# Reviewing an antibody Fv against a Tardiphaga phosphonate transporter

The target is a protein annotated as a phosphonate transporter from an unclassified Tardiphaga, and the sequence may represent just one domain.

Target sequence: MTTDTTIETMTLGDLQAMRPDDCNQLPFGVIGLDRSGIAKLYNATESRMAGLSPDKVIGSDFFGAVAQCMNNYLVAQRFEDEAELDTIIPYVLTLRMRPTQVRMRLLASPSAPLRYILIAR

Starting Fv: VH: QVQLVQSGAEVQKPGASVKVSCKASGYGFEYQQLNWVRQATGQGLEWMGWMVFYFDRAGYAQKFQGRVTLTRNTSISTAYMELTSLRSEDTAVYYCATSDPPDPFSPTLLAYWGQGTLVTVSS VL: DIQLTQSPSSLSASVGDSVTITCRASQGIRSYFAWYQQRPGKVPEVLIYAASNLQSGVPSRFSGSGSGTDFTLTISSLQPEDVATYYCQKDKYGRFTFGQGTRLEIK

This is the structural model for those sequences.
Amino acid sequence: MTTDTTIETMTLGDLQAMRPDDCNQLPFGVIGLDRSGIAKLYNATESRMAGLSPDKVIGSDFFGAVAQCMNNYLVAQRFEDEAELDTIIPYVLTLRMRPTQVRMRLLASPSAPLRYILIAR
Amino acid sequence: QVQLVQSGAEVQKPGASVKVSCKASGYGFEYQQLNWVRQATGQGLEWMGWMVFYFDRAGYAQKFQGRVTLTRNTSISTAYMELTSLRSEDTAVYYCATSDPPDPFSPTLLAYWGQGTLVTVSS
Amino acid sequence: DIQLTQSPSSLSASVGDSVTITCRASQGIRSYFAWYQQRPGKVPEVLIYAASNLQSGVPSRFSGSGSGTDFTLTISSLQPEDVATYYCQKDKYGRFTFGQGTRLEIK
Repeated sequence: MTTDTTIETMTLGDLQAMRPDDCNQLPFGVIGLDRSGIAKLYNATESRMAGLSPDKVIGSDFFGAVAQCMNNYLVAQRFEDEAELDTIIPYVLTLRMRPTQVRMRLLASPSAPLRYILIAR
Repeated sequence: QVQLVQSGAEVQKPGASVKVSCKASGYGFEYQQLNWVRQATGQGLEWMGWMVFYFDRAGYAQKFQGRVTLTRNTSISTAYMELTSLRSEDTAVYYCATSDPPDPFSPTLLAYWGQGTLVTVSS
Repeated sequence: DIQLTQSPSSLSASVGDSVTITCRASQGIRSYFAWYQQRPGKVPEVLIYAASNLQSGVPSRFSGSGSGTDFTLTISSLQPEDVATYYCQKDKYGRFTFGQGTRLEIK
């Protein structure tokens, strides 16, 4: 039973092992980046909520091309500064011209090939 | 619109410190990276660091690490830049600057600037 | 920190000319790069972001190109109001660096 699956309860191990179909069914957004910031994973939930096709995101320079709203010290730089990172922050995104507070989890480890941003709206 | 109003001009001696204030108002300023930039007479722009009101977080350009402290007082919507161990080379106009609230495609650019604060360091 | 070096430091040109300003980064910055215009007595304004994207409201005679370490601003058909100092900027992850500036004058 996955009724307690939230951005708080996910682990790096769960994310690394997760099948794409199961990742797409999560009730929150999932973005996976390599160490250069190139998007490798972009689940259906985030695609729907942000209004961006995975085709436009996967393979792109995520903070430079797609998500300039996260090109800052609050999100992007954290991954450069902290080899081991696991934190949830409140964040404000403008949705349909309305600032909207969301919860973001930032996950990174030296042992993991991907770094993750989980977004609960 | 976001508005930034800075404290008045300062004259300081070498070795002293200066603290410049920047009062913010307008929609969404608390969630934006507030930047500090200086421009010496006849010189270019020099980024010093950033802070965010909401998170009480700050970061610094390498050149200023250890000499600059960025703080804020949310109850009066005011940010502060303190520069210590002043030298004549620190004579400049100091600006605070910020942007509109982000959307997915909006870069974190310097769209709104305070009026500037002249700091003169002379013996 | 990454350093940006602009060339030339100043230039003089006539109305209608095409001019080019270059900026070199000390390390690769992909397209985390912007151009600003600072007119006399004014604060800087964004012209180009992400190396090649024209900011809203900026005339189409301005264009930017490049990625990595070498970037170019081109002004085609120079106009009198283009008298300004032009700055390149690295904006990767909210850590900004400015070039030293290029002063443009009209003959």

The site runs from target L52 and D61, across the helical stretch around F63 to C69 and the N71 to L74 loop, to E80 and a strand-and-loop region around V92 and P99. Both antibody chains contact it, and numbering is sequential along each chain.

All structures and binding effects here are computational predictions, and none has been measured. Each trial is compared with the baseline, the best design so far.

## 1. Heavy-chain Y31T

Heavy-chain Y31, in CDR-H1, rests against target V92. In silico, the Y31T variant's affinity declines relative to the baseline. Threonine still reaches V92, so the cost may come from covering that hydrophobic strand residue less fully than a ring does.

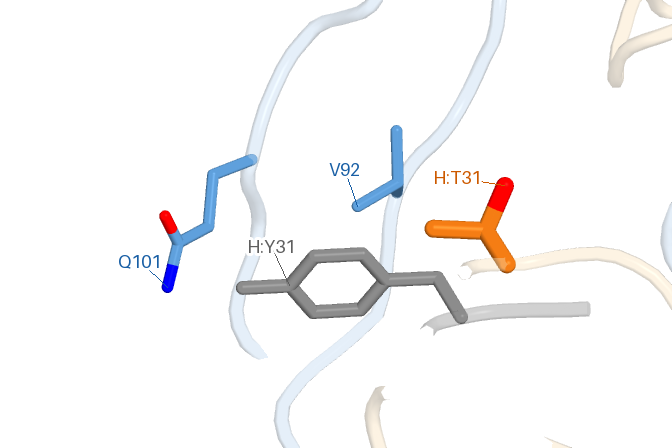
Heavy-chain Y31T beside target V92 and Q101, with the old side chain gray, the new one orange and target residues blue. Throughout, dashed lines are the polar contacts of just the one model drawn; some don't hold up in repeat predictions, and the text doesn't count them.

## 2. Light-chain Y32H

Light-chain Y32, in CDR-L1, lies against target D61, F63, G64 and N71, and hydrogen-bonds to D61 and the G64 backbone. The predicted outcome of Y32H for target engagement is a large loss. The variant has no reliable pose. Histidine is shorter and more polar, and probably cannot reproduce tyrosine's combination of packing and hydrogen bonding.

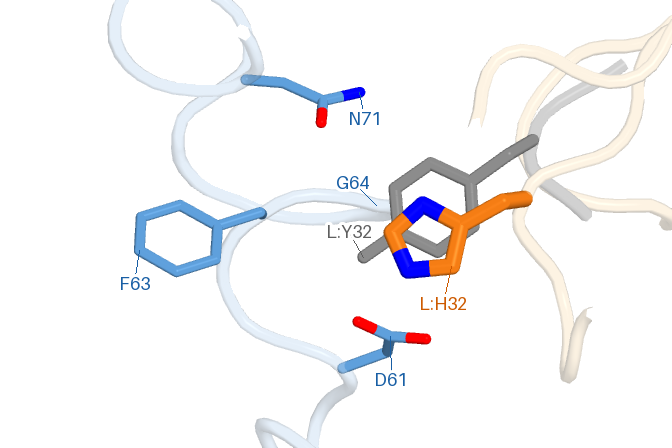
Light-chain Y32H with target D61, F63, G64 and N71.

## 3. Heavy-chain W50S

Heavy-chain W50, in CDR-H2, packs against target Y73. With W50S, predicted binding improves over the baseline, and the mutation is carried forward.

Serine hydrogen-bonds to Y73, whose packing partner becomes heavy-chain Q33 in place of light-chain R95. Heavy-chain Y31 gains target P99 and heavy-chain Y27 bonds to the target M97 backbone, while heavy-chain Y54 leaves target P90. Replacing the bulky indole with a small hydroxyl group plausibly lets Y73 settle in with a polar partner.

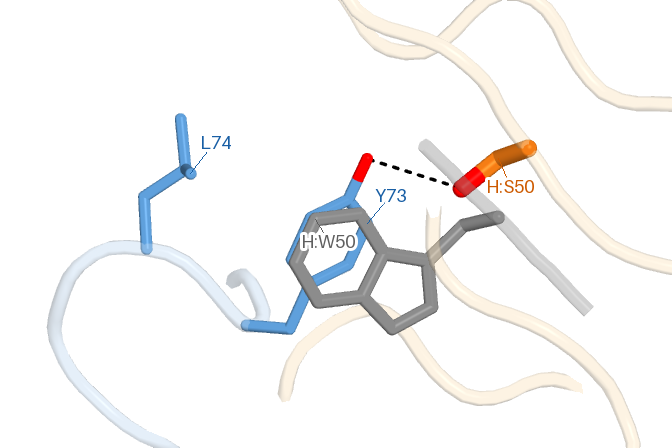
Heavy-chain W50S with target Y73 and L74.

## 4. Heavy-chain Y31A

Heavy-chain Y31 now spans target V92 and P99. Modelled binding under Y31A is impaired. Alanine keeps V92 but loses P99. Together with the threonine result, this suggests that the patch prefers a large side chain.

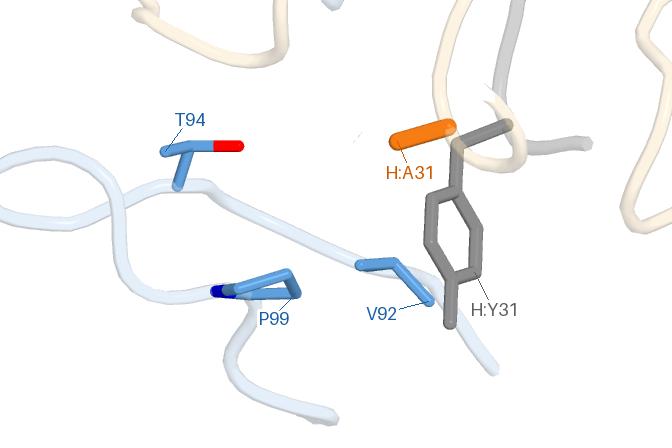
Heavy-chain Y31A with target V92, T94 and P99.

## 5. Heavy-chain F105V and light-chain R30I

Heavy-chain F105, in CDR-H3, packs against target L52 and V66. Light-chain R30, in CDR-L1, forms a salt bridge with target D61 and a hydrogen bond to the target S36 backbone. F105V with R30I is predicted to weaken binding greatly.

No dependable pose emerges. Valine has less hydrophobic reach than phenylalanine, and isoleucine cannot pair with a carboxylate, so either could be responsible.

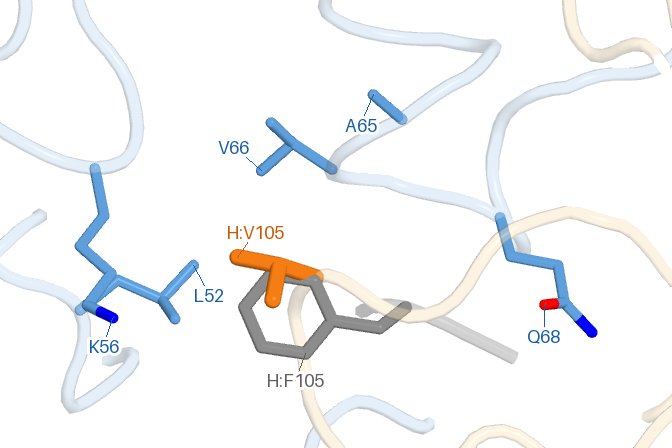
Heavy-chain F105V with target L52, K56, A65, V66 and Q68.

## 6. Heavy-chain A58I and light-chain R95T

Heavy-chain A58, in CDR-H2, only grazes target Y73, and light-chain R95, in CDR-L3, is just as loosely in touch with target Q77. Computed against the baseline, A58I with R95T is strongly negative for binding.

The complex cannot be placed with confidence, and such faint original contacts do not explain why. Either β-branched replacement might disturb its own loop.

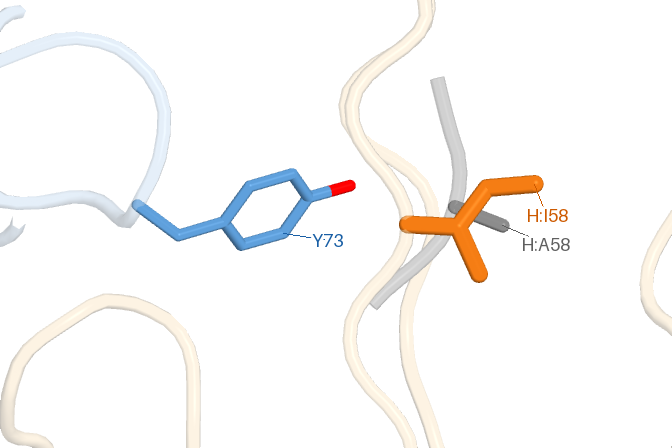
Heavy-chain A58I near target Y73, with the variant laid onto the earlier design's pose.

## 7. Heavy-chain Q33E

Heavy-chain Q33, in CDR-H1, lies against target Y73. In silico, the Q33E variant's affinity falls below the baseline's. Glutamate only brushes target N72 and Y73, although the heavy-chain A58 backbone gains a hydrogen bond to Y73. The two side chains are similar in shape, which points to the added charge as the likely problem.

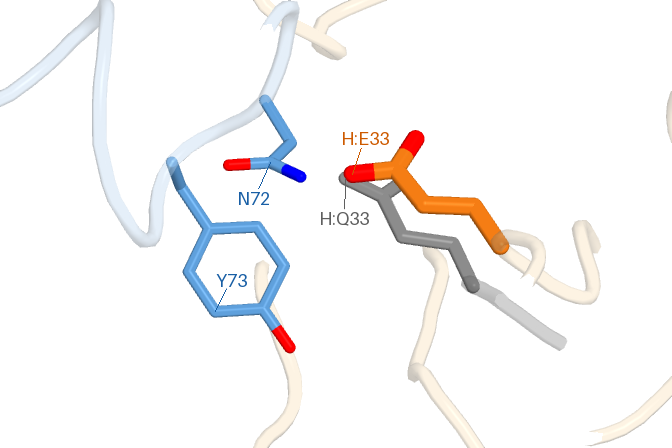
Heavy-chain Q33E with target N72 and Y73.

## 8. Light-chain D91E

Light-chain D91, in CDR-L3, makes marginal contact with target N71. The predicted outcome of D91E is essentially no change, and the baseline stays.

The longer glutamate hydrogen-bonds to N71, and light-chain Y32 picks up target A65. However, target D61 loses its salt bridge to light-chain R30 and its hydrogen bond to Y32, and heavy-chain Q33 leaves target Y73. The gains and losses appear to cancel.

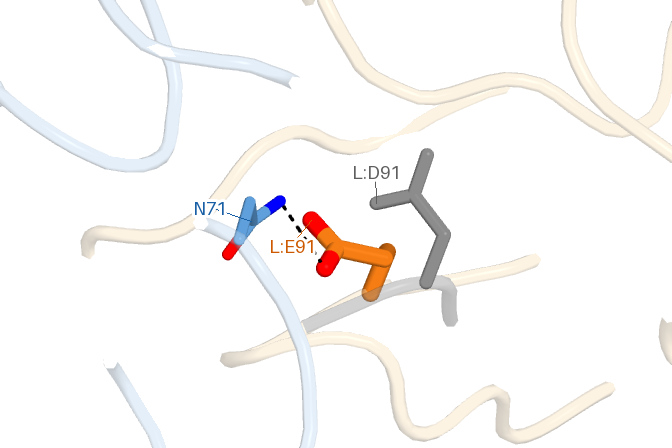
Light-chain D91E with target N71.

## 9. Heavy-chain Y31A and G59S

Heavy-chain Y31 covers target V92 and P99, while heavy-chain G59, in CDR-H2, sits at the fringe of target Y73. With Y31A and G59S, predicted binding deteriorates sharply.

Alanine again loses P99. Serine packs against Y73 while heavy-chain Q33 loses that contact, and CDR-H3 gains contacts with target A50 and Q68. Y31A alone costs less against the same baseline, so G59S probably adds a penalty, perhaps by crowding Y73.

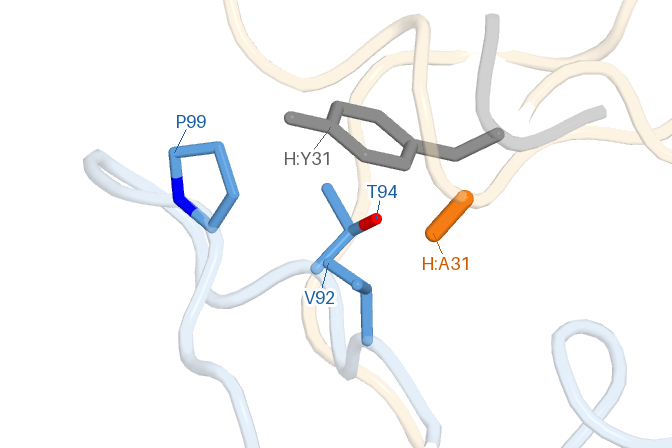
Heavy-chain Y31A with target V92, T94 and P99.

## 10. Heavy-chain P104N and T108S

Both positions are in CDR-H3. Heavy-chain P104 packs against target L52 and L95 and makes backbone-to-backbone hydrogen bonds with target A67 and Q68. Heavy-chain T108 bonds to Q68 through its backbone. Modelled binding under P104N with T108S is improved, and this variant becomes the baseline, retaining W50S.

Asparagine keeps the backbone bonds but gives up proline's packing, serine has no persistent target contact, and heavy-chain P107 now rests on Q68. The contacts do not readily explain the gain. The loop may adopt a more comfortable shape, but neither mutation can be credited alone.

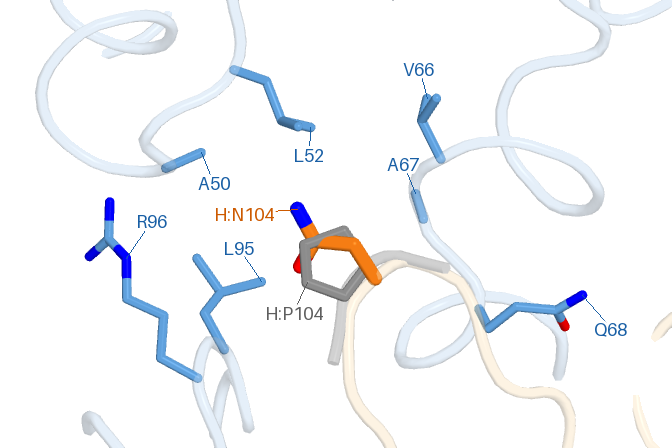
Heavy-chain P104N with target A50, L52, V66, A67, Q68, L95 and R96.

## 11. Light-chain Y93Q

Light-chain Y93, in CDR-L3, nestles against target F63, A76, Q77 and E80, while its backbone hydrogen-bonds to target N71 and Y73. Y93Q is predicted to weaken binding substantially.

Glutamine touches A76 and hydrogen-bonds to E80, but loses F63, Q77 and the backbone bonds. Heavy-chain contacts also shift, including losses at target Y73 and L74. A new polar bond seems a poor substitute for a ring that fills this space.

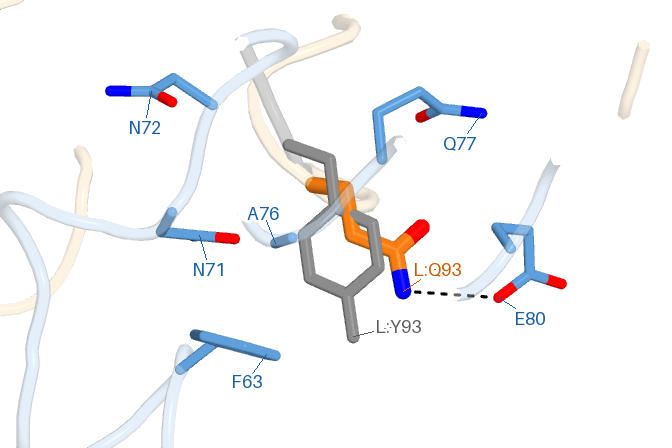
Light-chain Y93Q with target F63, N71, N72, A76, Q77 and E80.

## 12. Light-chain Y93N

Asparagine now replaces the same tyrosine, which reaches from target F63 to E80. Computed against the baseline, Y93N is heavily unfavorable for binding.

It retains target A76, Q77 and the backbone bond to N71, but loses F63, E80 and the bond to Y73. Both amides lose F63, which supports the inference that aromatic packing matters here.

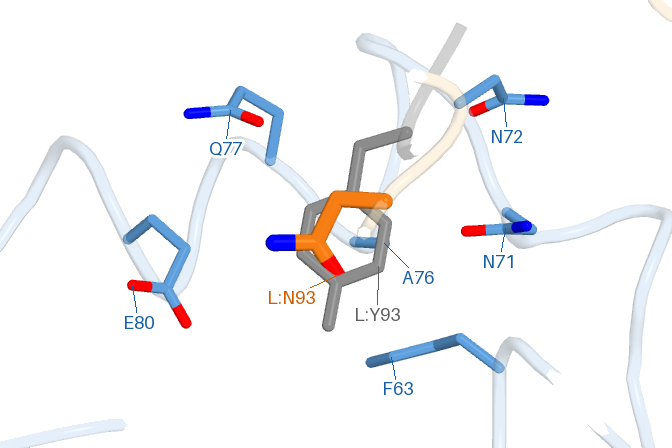
Light-chain Y93N with target F63, N71, N72, A76, Q77 and E80.

## 13. Heavy-chain S50D

Heavy-chain S50 hydrogen-bonds to target Y73. In silico, the S50D variant's affinity declines relative to the baseline.

Aspartate keeps the bond and adds packing, but heavy-chain Q33, V52 and P107 lose their packing on target Y73, L74 and Q68, respectively. As with Q33E, a carboxylate near Y73 may be costly to strip of water. Of the residues tried here, small neutral serine fits best.

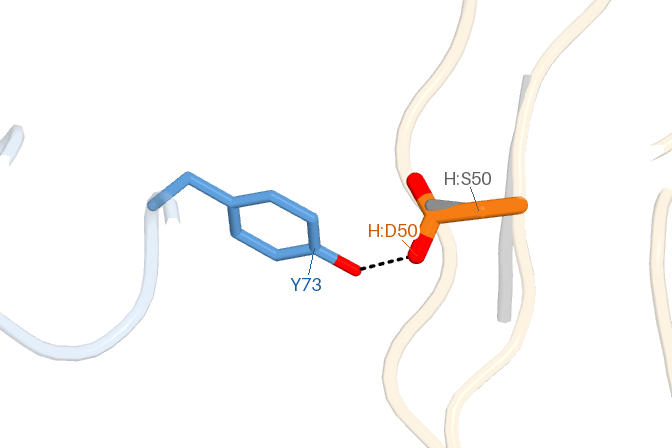
Heavy-chain S50D with target Y73.

## 14. Heavy-chain A58M and F105Q

Heavy-chain A58 skims target Y73, and heavy-chain F105 lies against target L52, K56 and V66. The predicted outcome of A58M with F105Q is a large loss.

Methionine remains peripheral, and glutamine makes no lasting contact. CDR-L3 gains hydrogen bonds to target N71 and E80, but heavy-chain N104 loses its bond to target A67. Vacating the hydrophobic patch is a plausible cause, although A58M may also contribute.

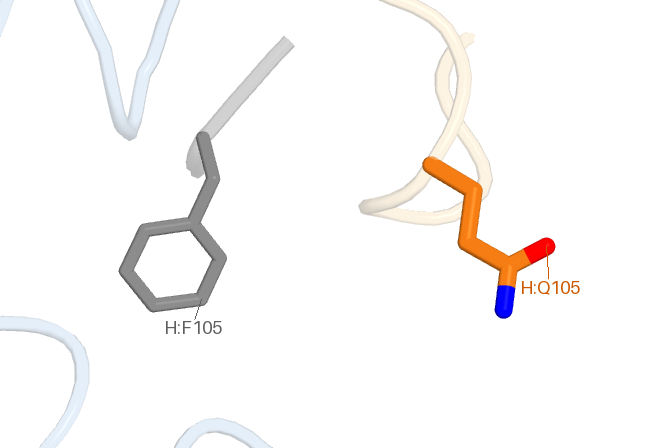
Heavy-chain F105Q, with the old binder laid onto the new pose and no target residue close enough to be drawn.

## 15. Heavy-chain Y27F and light-chain R30P

Heavy-chain Y27, in CDR-H1, packs against target P99, and light-chain R30 makes its salt bridge with target D61. With Y27F and R30P, predicted binding deteriorates severely.

Phenylalanine shifts to target M97, proline scarcely reaches D61, and heavy-chain N104 loses its backbone bonds to target A67 and Q68. Proline both removes the charge and constrains the loop, making it the likelier cause. Still, neither mutation is isolated, and the salt bridge disappears in trial 8 without a net predicted cost.

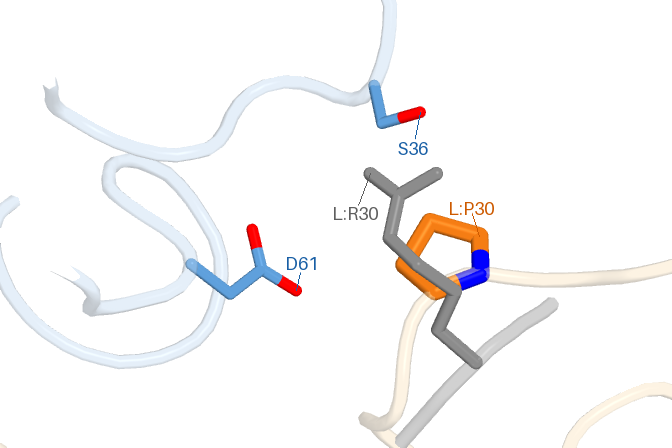
Light-chain R30P with target S36 and D61.

## 16. Heavy-chain D103P

Heavy-chain D103, in CDR-H3, makes only glancing contact with target Q68, C69 and T94. Modelled binding under D103P is impaired.

Proline packs against target M97, but neighboring heavy-chain P102 loses its packing on C69 and its backbone bond to T94. Heavy-chain Y27 also leaves target P99. An added proline probably reshapes the loop at its neighbor's expense.

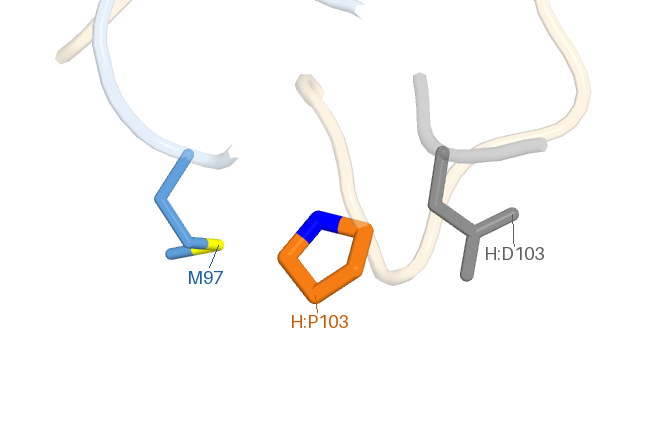
Heavy-chain D103P near target M97, with the old binder laid onto the new pose.

## 17. Heavy-chain P107L and light-chain Y93S

Heavy-chain P107 rests on target Q68, and light-chain Y93 contacts target F63, A76, Q77 and E80. P107L with Y93S is predicted to weaken binding.

Leucine moves to target A65, and serine retains only A76 and Q77. Losing the ring again is a likely factor. The decline is smaller than with either amide at this position, but the contacts do not show whether serine is better tolerated or leucine compensates.

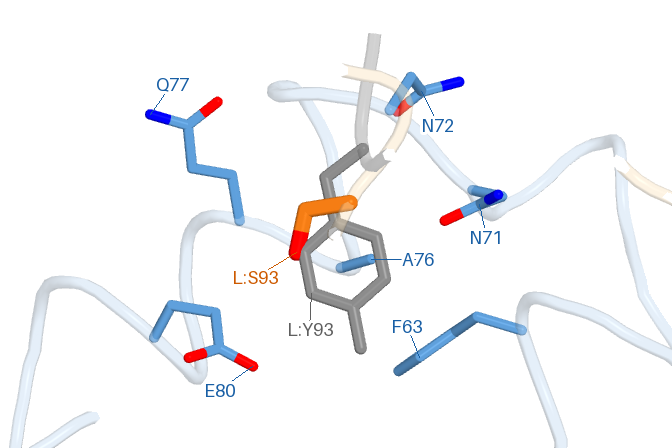
Light-chain Y93S with target F63, N71, N72, A76, Q77 and E80.

## The resulting design

The best design overall comes from trial 10 and carries heavy-chain W50S, P104N and T108S. It is predicted to bind better than the starting Fv, and its modelled interface is moderately confident.

Final Fv: VH: QVQLVQSGAEVQKPGASVKVSCKASGYGFEYQQLNWVRQATGQGLEWMGSMVFYFDRAGYAQKFQGRVTLTRNTSISTAYMELTSLRSEDTAVYYCATSDPPDNFSPSLLAYWGQGTLVTVSS VL: DIQLTQSPSSLSASVGDSVTITCRASQGIRSYFAWYQQRPGKVPEVLIYAASNLQSGVPSRFSGSGSGTDFTLTISSLQPEDVATYYCQKDKYGRFTFGQGTRLEIK

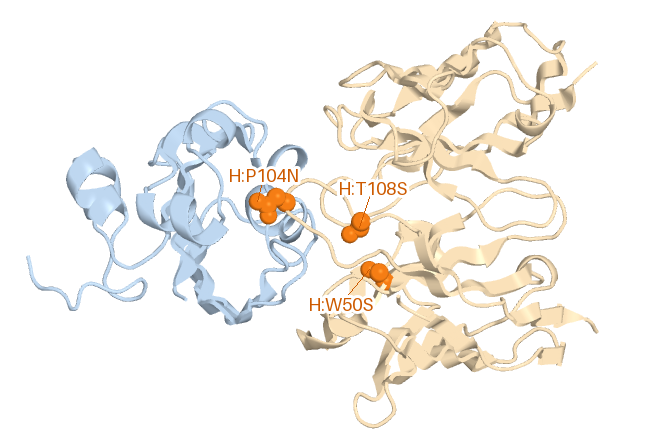
The final complex, with the target pale blue, the binder pale orange and side chains that differ from the start shown as orange spheres.

## What this target wants from a binder

The predictions favor tyrosines at light-chain 32 and 93, both against target F63, with the former also bonding to target D61 and G64. Single replacements at either position bring large predicted losses. Heavy-chain 31 likewise favors tyrosine over small residues for covering target V92 and P99.

Around target Y73, the predictions favor neutral polar groups, with serine at heavy-chain 50 and glutamine at heavy-chain 33. Acids at either position, tryptophan at 50 and probably a side chain at heavy-chain 59 are disfavored.

In CDR-H3, the favored loop carries N104 and S108 together, avoids proline at 103, and keeps backbone hydrogen bonds to target A67, Q68 and T94. Phenylalanine at heavy-chain 105, against target L52 and V66, and arginine at light-chain 30, opposite target D61, also look worth keeping, although that evidence comes only from paired mutations. Throughout, the predictions disfavor gaining a local contact at the cost of those that neighboring residues already make.